The binder covered a surface of the DUF4348 domain-containing protein from Hymenobacter where a helical stretch lay between a loop and a pair of strands. The strands offered mostly aliphatic and aromatic side chains, with charged ones around them, while the helical stretch and loop mixed hydrophobic residues with hydrogen-bonding groups. All structures and binding effects described here were predicted by computation, and none was measured in a laboratory.

Target sequence: MTGTIRLLLTAFLLLSSSIAYCQGVSEPFILQQLLDLPELQQYFHIDLPGRLPLKLLRNSDESQGLQLEKFGRPVLLLTPAQAKQQAVKDYVNIRKIPAHATADTLTYTLAYPIEGALCRARFVRKKAGWIMYDYSLVEQ

Starting binder, a 70-residue minibinder: MTLEEELKEKLKSPDFKKKLSEILGFRVRRKVEKDITYLEIFNKKGDEVFSYAINNLSSISIEFILEQVE

Modelled complex:
């Protein structure tokens, strides 16, 4: 059932990567790398009710064209107002740290507050796009 | 064959690993431990930076990896 959907998502991602390369934008892949952090996976507790789909906080102006996937499900994009209205507590919050950005490096944070997980990750510009080269995770 | 199985098999290939390493700018290694296959990433100093259990990677990330080496 999902094979055709995955092929379509694959084709879309390839097109998006080409467009981002031409325009110098690769944020969707940065976000996907953050969601794939090895130490973070244990905190998602996907066997608990309501933890899937994953929910990512995004302002509406930052959500256009953004397609992310985890655990076989599309990641649900919610504005802070929507998360509050729907009483969603298991959201992921990802922020770029602008003060740490250079021409070839970027820094992002990821918080998963319901489990107290806080990650910081650094990315370097490579031929394939922005590639994570360092991270830390702390439990609060 | 699933994307997970395809990546596991491709990582056995020295040519695939060489191409992937060139694209990422990091050395890559395949490790199997307790029936879990890992993609290990090392910096130029030889320190392990990441160890991804392939069954925990998103299908989007697996597809990206496979397509980059084509």
């Amino acid at each position: 059932m999902t094979g055709t959907i995955r092929l379509l998502l694959t084709a879309f991602l390839l097109l998006s990567s080409s467009i981002a390369y031409c325009q110098g934008v690769s944020e969707p892949f940065i976000l996907q790398q953050l969601l794939d952090l090895p130490e973070l996976q244990q905190y998602f507790h996907i066997d608990l009710p309501g933890r899937l789909p994953l929910k990512l906080l995004r302002n509406s102006d930052e959500s256009q064209g953004l397609q992310l996937e985890k655990f076989g499900r599309p990641v649900l994009l919610l504005t802070p107002a929507q998360a509050k209205q729907q009483a969603v507590k298991d959201y992921v919050n990802i922020r770029k740290i602008p003060a740490h950005a250079t021409a070839d490096t970027l820094t992002y944070t990821l918080a998963y507050p319901i489990e107290g997980a806080l990650c910081r990750a650094r990315f370097v510009r490579k031929k394939a796009g922005w590639i994570m080269y360092d991270y830390s995770l702390v439990e609060q | 064959m699933t994307l997970e199985e395809e990546l596991k098999e491709k990582l056995k290939s020295p040519d695939f690993k060489k191409k992937l390493s060139e694209i990422l700018g990091f050395r890559v290694r395949r490790k199997v431990e307790k029936d879990i296959t890992y993609l290990e990433i090392f910096n130029k100093k030889g320190d392990e930076v990441f160890s991804y259990a392939i069954n925990n990677l998103s299908s989007i990330s697996i597809e990206f990896i496979l397509e980059q080496v084509e």

Each mutant was built from the best design so far, the incumbent, and compared with it.

## Mutant 1: positions 50 and 61

Binder Phe50, in strand 3, rested on target Met132, Tyr133 and Tyr135, while Ser61, in helix 3, hydrogen-bonded to target Asp36. Changing Phe50 to Gln and Ser61 to Ala was predicted to weaken binding greatly. No reliable complex emerged. A hydrophobic contact and a hydrogen bond were removed together, so either loss could have been responsible.

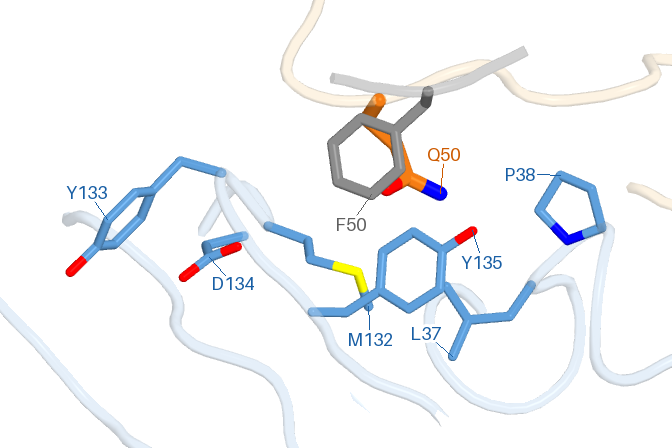
Phe50 to Gln near target Pro38, Met132, Tyr133 and Tyr135, with the old side chain gray, the new one orange and target residues blue. Only one of the repeated predictions is pictured each time, with dashes for its possible hydrogen bonds; the description keeps to bonds found in a majority of the models.

## Mutant 2: position 63

Glu63, in the binder's third helix, had no lasting contact with the target. For the binder carrying Glu63 to Thr, predicted association was on par with the incumbent. Threonine found no steady partner either, which probably explained the indifference, and the starting design stayed.

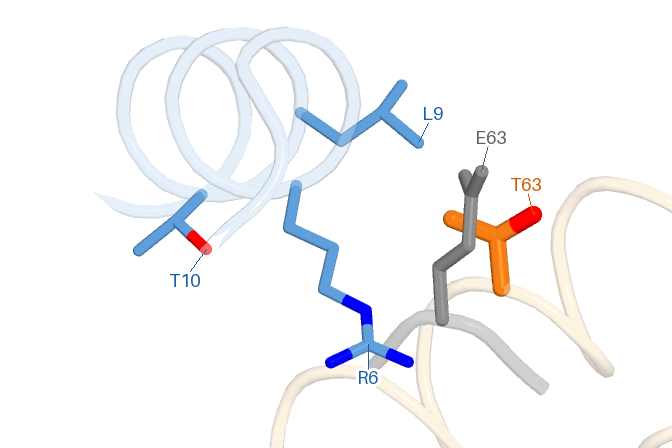
Glu63 to Thr, with target Arg6, Leu9 and Thr10.

## Mutant 3: positions 23 and 49

Binder Ile23, in helix 2, grazed target Lys126 and Ala128, and Val49, in strand 3, grazed target Tyr133, Asp134 and Tyr135. With Ile23 to Ala and Val49 to Arg, the binder was expected to bind more avidly, and it became the incumbent.

Ala23 formed a backbone-to-backbone hydrogen bond with target Ala128, while Arg49 had no steady partner. Binder Phe26 gained target Val124 and Lys126, and binder Asn43 bonded to the backbone of target Met132, although Phe50 lost target Tyr133. The smaller alanine may have let the helix approach more closely, but neither substitution was tested alone.

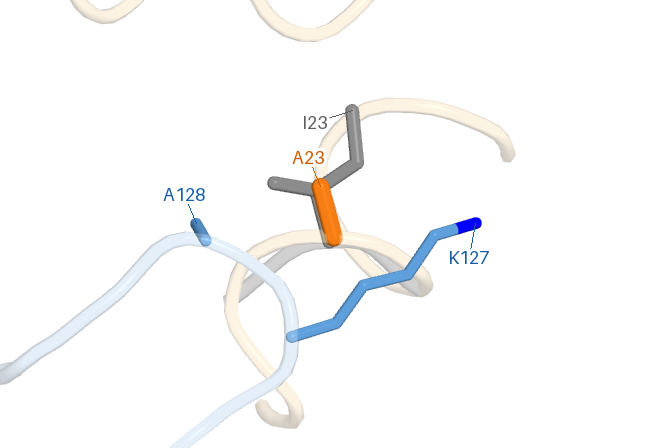
Ile23 to Ala beside target Lys127 and Ala128.

## Mutant 4: positions 23 and 26

Binder Ala23 held the backbone bond to target Ala128, and the loop residue Phe26 sat against target Val124, Lys126, Ile131 and Tyr133. Ala23 to Val with Phe26 to Lys sharply weakened computed binding, leaving no convincing bound arrangement. A branched valine might have crowded the backbone bond, or lysine might have put a charge on a largely nonpolar patch.

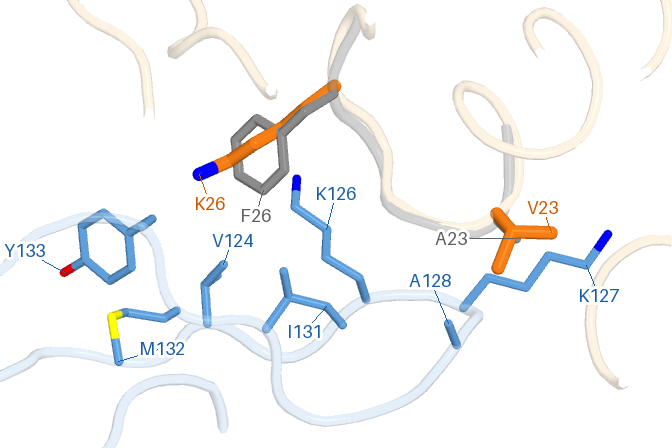
Phe26 to Lys and Ala23 to Val laid onto the earlier pose, near target Val124, Lys126, Ala128, Ile131 and Tyr133.

## Mutant 5: positions 43 and 58

Two binder loop residues changed, Asn43 to Asp and Ser58 to Arg. Asn43 had bonded to the backbone of target Met132 and touched Tyr133. Ser58 had hydrogen-bonded to target Gln32 and Asp36 and touched Glu69. Predicted association was strongly disfavored relative to the incumbent, and the binder could not be placed reliably. Arginine plausibly did not fit the serine's small polar niche, though this pair could not separate the two effects.

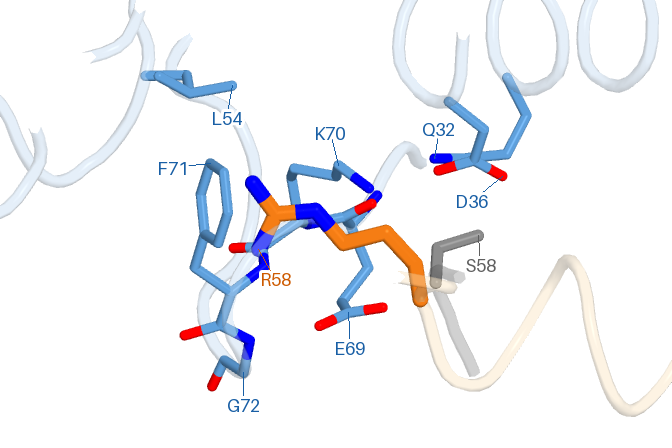
Ser58 to Arg laid onto the earlier pose, near target Gln32, Asp36 and Glu69.

## Mutant 6: positions 22, 50 and 64

Binder Glu22, in helix 2, brushed target Lys127. Phe50 lay on target Met132, Asp134 and Tyr135, and Phe64, in helix 3, on target Phe29 and Ala128. With Glu22 to Trp, Phe50 to Ile and Phe64 to Trp, the binder was predicted to bind far more avidly, and all three were carried forward.

Trp22 packed against target Lys127, Ile50 against target Pro38, Met132 and Tyr135, and Trp64 added target Ile131 to the old ring's partners. Binder Tyr52 also gained target Asp36. The larger indole rings probably covered more nonpolar surface, including lysine's hydrocarbon stem, but the credit belonged to the set.

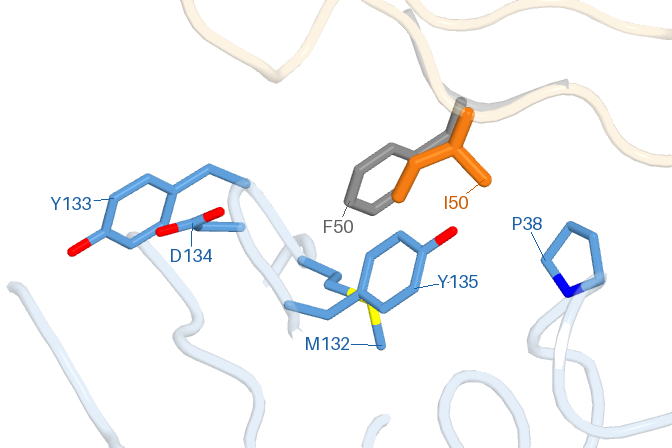
Phe50 to Ile among target Pro38, Met132, Tyr133 and Tyr135.

## Mutant 7: positions 25, 26 and 52

Binder Gly25, in a loop, lightly touched target Lys126, Phe26 occupied the patch around target Ile131, and Tyr52, in strand 3, covered target Asp36 and Pro38. Gly25 to Trp, Phe26 to Ile and Tyr52 to Leu together greatly weakened modelled binding. There was no dependable complex to inspect. Losing two aromatic contacts and the loop's flexible glycine were all plausible causes.

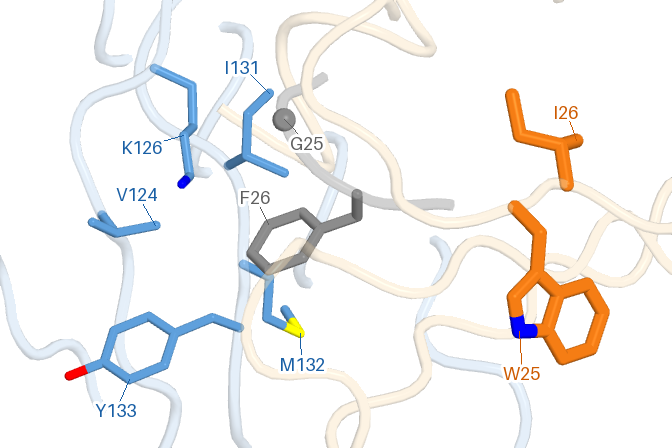
Phe26 to Ile and Gly25 to Trp laid onto the earlier pose, near target Val124, Lys126, Ile131 and Tyr133.

## Mutant 8: position 43

Binder Asn43 still bonded to the backbone of target Met132 and touched Tyr133. For the binder carrying Asn43 to Asp alone, predicted association was favored over the incumbent, which it replaced.

Asp43 made no steady target contact. Instead, binder Arg49 lay against target Tyr133 and hydrogen-bonded to its backbone, while approaching the like-charged target Arg122. Binder Ser59 lost a hydrogen bond to target Glu69. Aspartate may have helped position Arg49 on the strand. In hindsight, Ser58 to Arg was the likelier culprit in mutant 5, although the background differed.

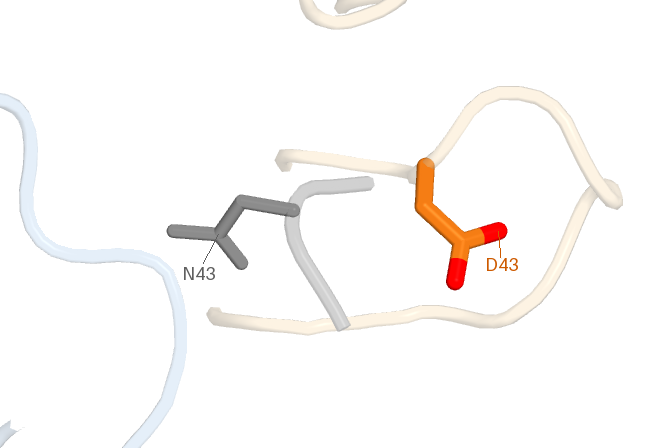
Asn43 to Asp, with the old binder laid onto the new pose and no target residue near enough to draw.

## Mutant 9: position 57

Leu57, in a binder loop, leaned on target Asp36. With Leu57 to Tyr, the binder was expected to bind much less avidly. Tyrosine still touched Asp36, so the contacts did not explain the drop.

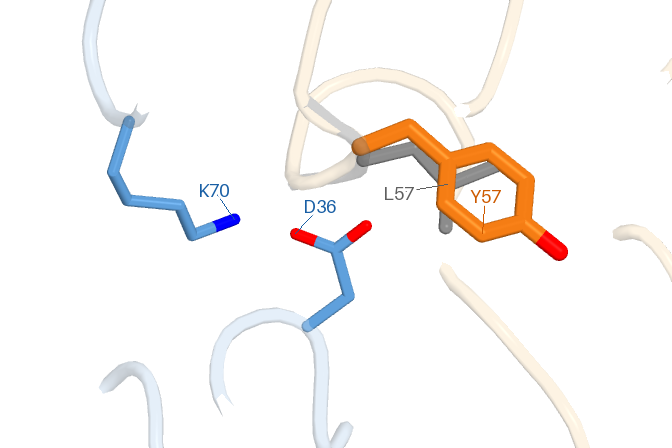
Leu57 to Tyr beside target Asp36 and Lys70.

## Mutant 10: positions 26, 57 and 60

Binder Phe26 sat on its strand patch, Leu57 on target Asp36, and Ile60, in helix 3, on target Gln32, Leu68 and Glu69. Phe26 to Tyr, Leu57 to Ile and Ile60 to Leu were together predicted to weaken binding severely.

Tyr26 and Leu60 kept the same partners, Ile57 only skimmed target Asp36 and Lys70, and binder Arg49 moved away from target Arg122. Such modest shifts explained little, though they suggested that exact side-chain shape mattered.

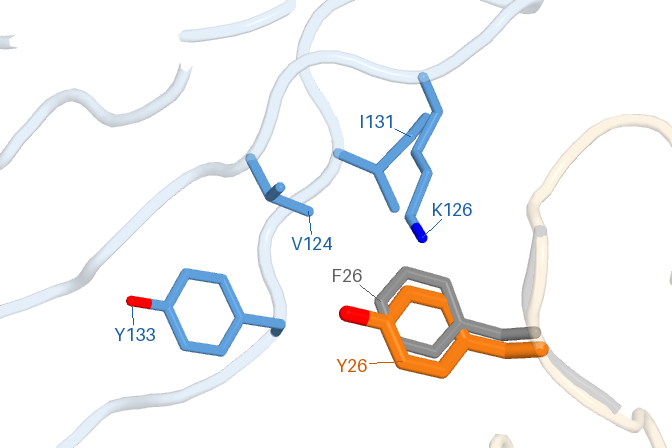
Phe26 to Tyr against target Val124, Lys126, Ile131 and Tyr133.

## Mutant 11: position 26

Binder Phe26 contacted target Val124, Lys126, Ile131 and Tyr133. With Phe26 to His as the only substitution, computed association was heavily disfavored relative to the incumbent.

Histidine retained only Lys126. Binder Trp22 lost target Lys127, and Ala23 lost its bond to target Ala128. Binder Ser59 regained its bond to target Glu69 and Arg49 left target Arg122, without compensating. The smaller, more polar ring apparently failed to anchor this stretch of the binder.

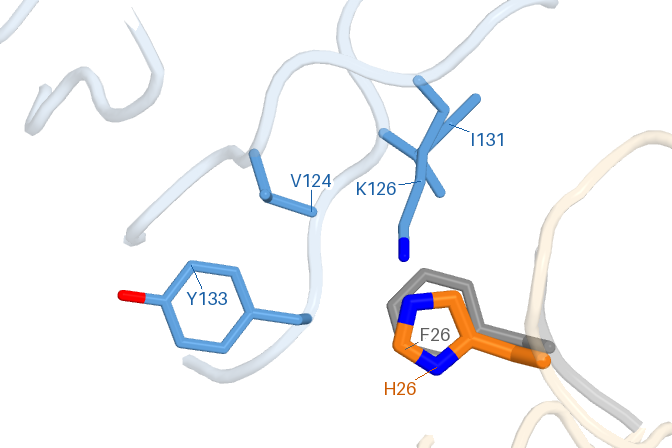
Phe26 to His, with target Val124, Lys126, Ile131 and Tyr133.

## Mutant 12: positions 22, 25 and 49

Binder Trp22 rested on target Lys127, Gly25 grazed target Lys126, and Arg49 engaged target Tyr133 and formed a salt bridge with Asp134. With Trp22 to Glu, Gly25 to Gln and Arg49 to Phe, the binder was predicted to bind far less avidly. No trustworthy placement was found. Phenylalanine could not supply arginine's polar bonds, but the lost indole or altered loop might have mattered as much.

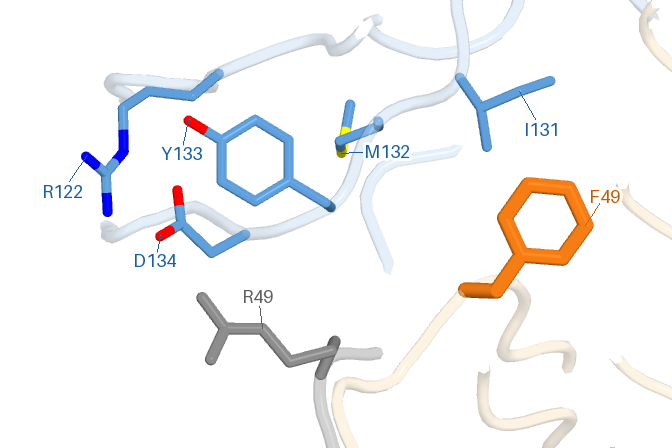
Arg49 to Phe laid onto the earlier pose, near target Arg122, Tyr133 and Asp134.

## Mutant 13: positions 24, 57 and 64

Binder Leu24, in helix 2, brushed target Lys126 and Ile131, Leu57 touched target Asp36, and Trp64 covered target Phe29, Ala128 and Ile131. Leu24 to Trp, Leu57 to Gln and Trp64 to His greatly weakened predicted binding.

The binder adopted a different pose, with Trp24 on target Leu118, Cys119, Arg120, Ser136 and Val138 and its backbone bonded to Gln140. Gln57 and His64 had no steady partners. The new contacts probably reflected loss of the original fit.

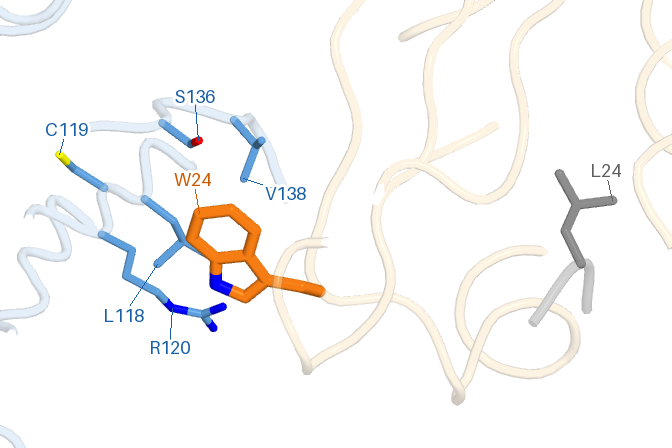
Leu24 to Trp, with the old binder laid onto the new pose, near target Leu118, Cys119, Arg120, Ser136 and Val138.

## Mutant 14: positions 23, 24 and 25

Binder Ala23 bonded to target Ala128, while Leu24 and Gly25 lay lightly against target Lys126, with Leu24 also skimming Ile131. For the binder carrying Ala23 to Glu, Leu24 to Ile and Gly25 to His, modelled association was strongly disfavored. No clear binding mode remained, perhaps because the junction of helix and loop had little room for larger or differently branched residues.

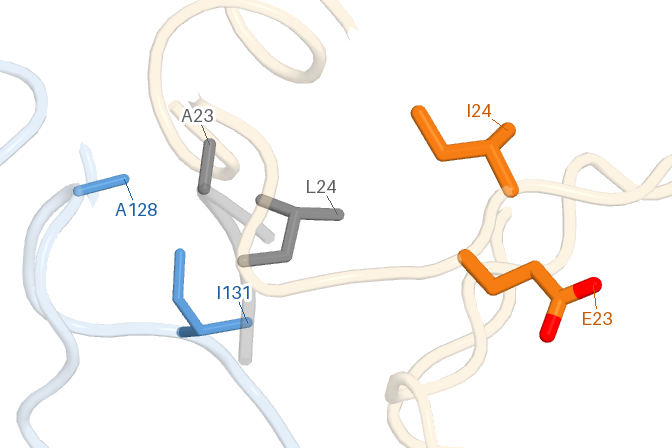
Ala23 to Glu and Leu24 to Ile laid onto the earlier pose, near target Ala128 and Ile131.

## Mutant 15: positions 52 and 67

Binder Tyr52 covered target Asp36 and Pro38, whereas Glu67, in helix 3, had no steady contact. With Tyr52 to Asp and Glu67 to Asp, the binder was expected to bind much less avidly.

Asp52 hardly reached the tyrosine's partners, and Asp67 stayed unengaged. Binder Arg49 lost target Tyr133, and binder Glu48 approached the like-charged target Asp134. Trading a ring for a negative charge near Asp36 seemed the likelier cause, though it was not isolated.

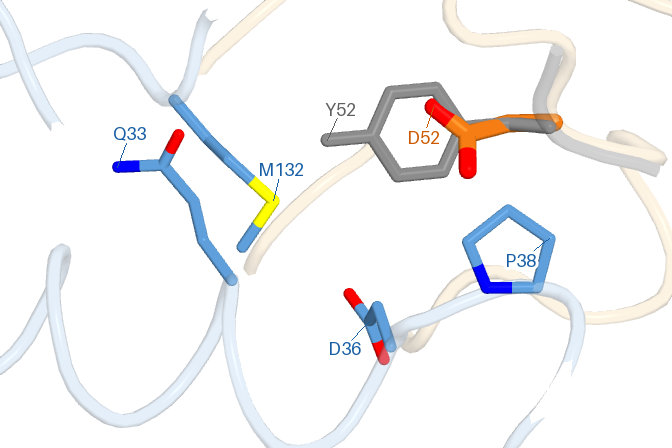
Tyr52 to Asp near target Gln33, Asp36, Pro38 and Met132.

## Mutant 16: positions 26, 50 and 51

Binder Phe26 filled its usual patch, Ile50 touched target Pro38, Met132 and Tyr133, and its strand neighbour Ser51 grazed that proline. Phe26 to Leu, Ile50 to Thr and Ser51 to Gly were computed to weaken binding drastically, with no credible complex. Reduced hydrophobic cover, or a strand loosened by glycine, could have accounted for it.

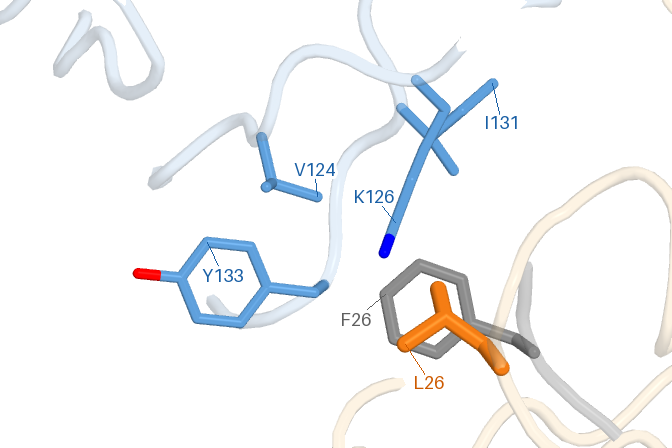
Phe26 to Leu, with target Val124, Lys126, Ile131 and Tyr133.

## Mutant 17: positions 23, 25 and 67

The binder's substitutions were Ala23 to Lys, Gly25 to Tyr and Glu67 to Val. Ala23 had bonded to target Ala128, Gly25 had brushed target Lys126, and Glu67 had lacked a steady partner. Predicted association fell far below the incumbent's, and placement was uncertain. Added bulk at 23 and 25 was a reasonable suspect, as was a positive charge near two target lysines.

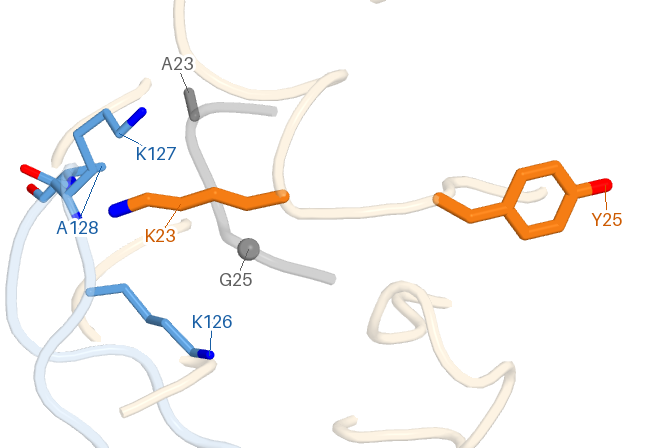
Ala23 to Lys and Gly25 to Tyr laid onto the earlier pose, near target Lys126, Lys127 and Ala128.

## Mutant 18: position 24

Binder Leu24 made only glancing contact with target Lys126 and Ile131. With Leu24 to Trp alone, the binder was predicted to bind far less avidly, and no reliable pose was found. The indole may have crowded the interface or disturbed the binder's own packing. This substitution could therefore have been enough to undermine mutant 13.

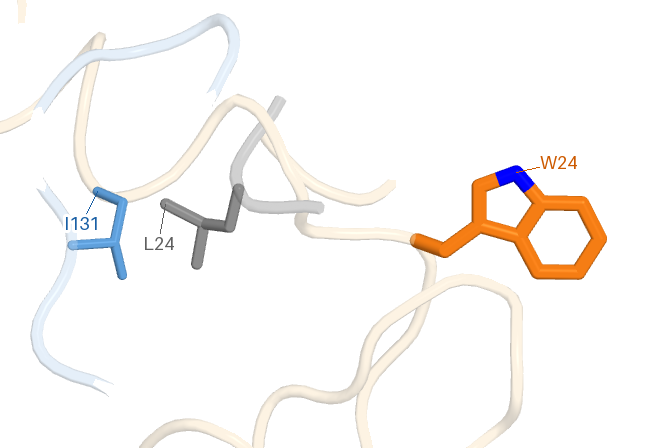
Leu24 to Trp laid onto the earlier pose, beside target Ile131.

## Mutant 19: positions 26 and 49

Binder Phe26 lay on target Val124, Lys126, Ile131 and Tyr133, and Arg49 engaged target Tyr133 and Asp134. Phe26 to Lys with Arg49 to Leu greatly weakened predicted binding and gave no well-defined complex. Removing both an aromatic anchor and a salt bridge probably loosened the hold on the target's strands, in unknown proportions.

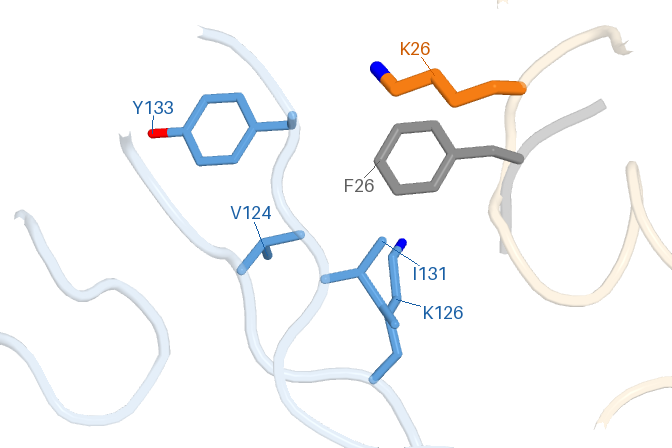
Phe26 to Lys, with target Val124, Lys126, Ile131 and Tyr133.

## The resulting design

The best design was mutant 8, predicted to bind far better than the start, with a confidently modelled interface. It carried Glu22 to Trp, Ile23 to Ala, Asn43 to Asp, Val49 to Arg, Phe50 to Ile and Phe64 to Trp.

Final sequence: MTLEEELKEKLKSPDFKKKLSWALGFRVRRKVEKDITYLEIFDKKGDERISYAINNLSSISIEWILEQVE

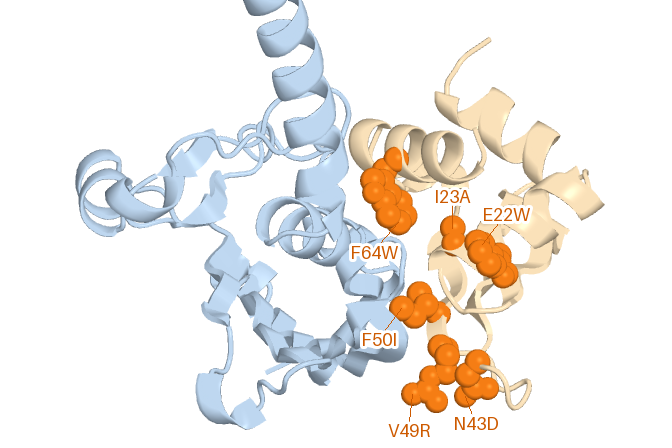
The whole final complex, with the target pale blue, the binder pale orange and side chains that differ from the start as orange spheres.

## What this target wanted

On the target's strands and their connecting loop, the predictions favored fitted hydrophobic cover: binder Phe26 on target Val124, Lys126, Ile131 and Tyr133, tryptophans at binder positions 22 and 64, and isoleucine at 50. They also favored a small residue at 23, with its backbone bonded to target Ala128, and Arg49 against target Tyr133 and Asp134, accompanied by binder Asp43. Of these, only Phe26 and Asp43 were supported by single substitutions.

Around target Gln32, Asp36, Pro38 and Glu69, the favored designs kept binder Tyr52, Leu57 and Ile60 for packing and the small hydroxyls of Ser58 and Ser61 for hydrogen bonds. The backbones of binder Asn56 and Ser59 bonded to target Lys70 and Glu69, respectively.

The predictions argued most directly against histidine at binder position 26, tryptophan at 24 and tyrosine at 57. Combined substitutions also cautioned against other replacements for Phe26, added bulk at 23, 25 or 58, polar residues at 50, an acid at 52, and hydrophobic replacements for Arg49.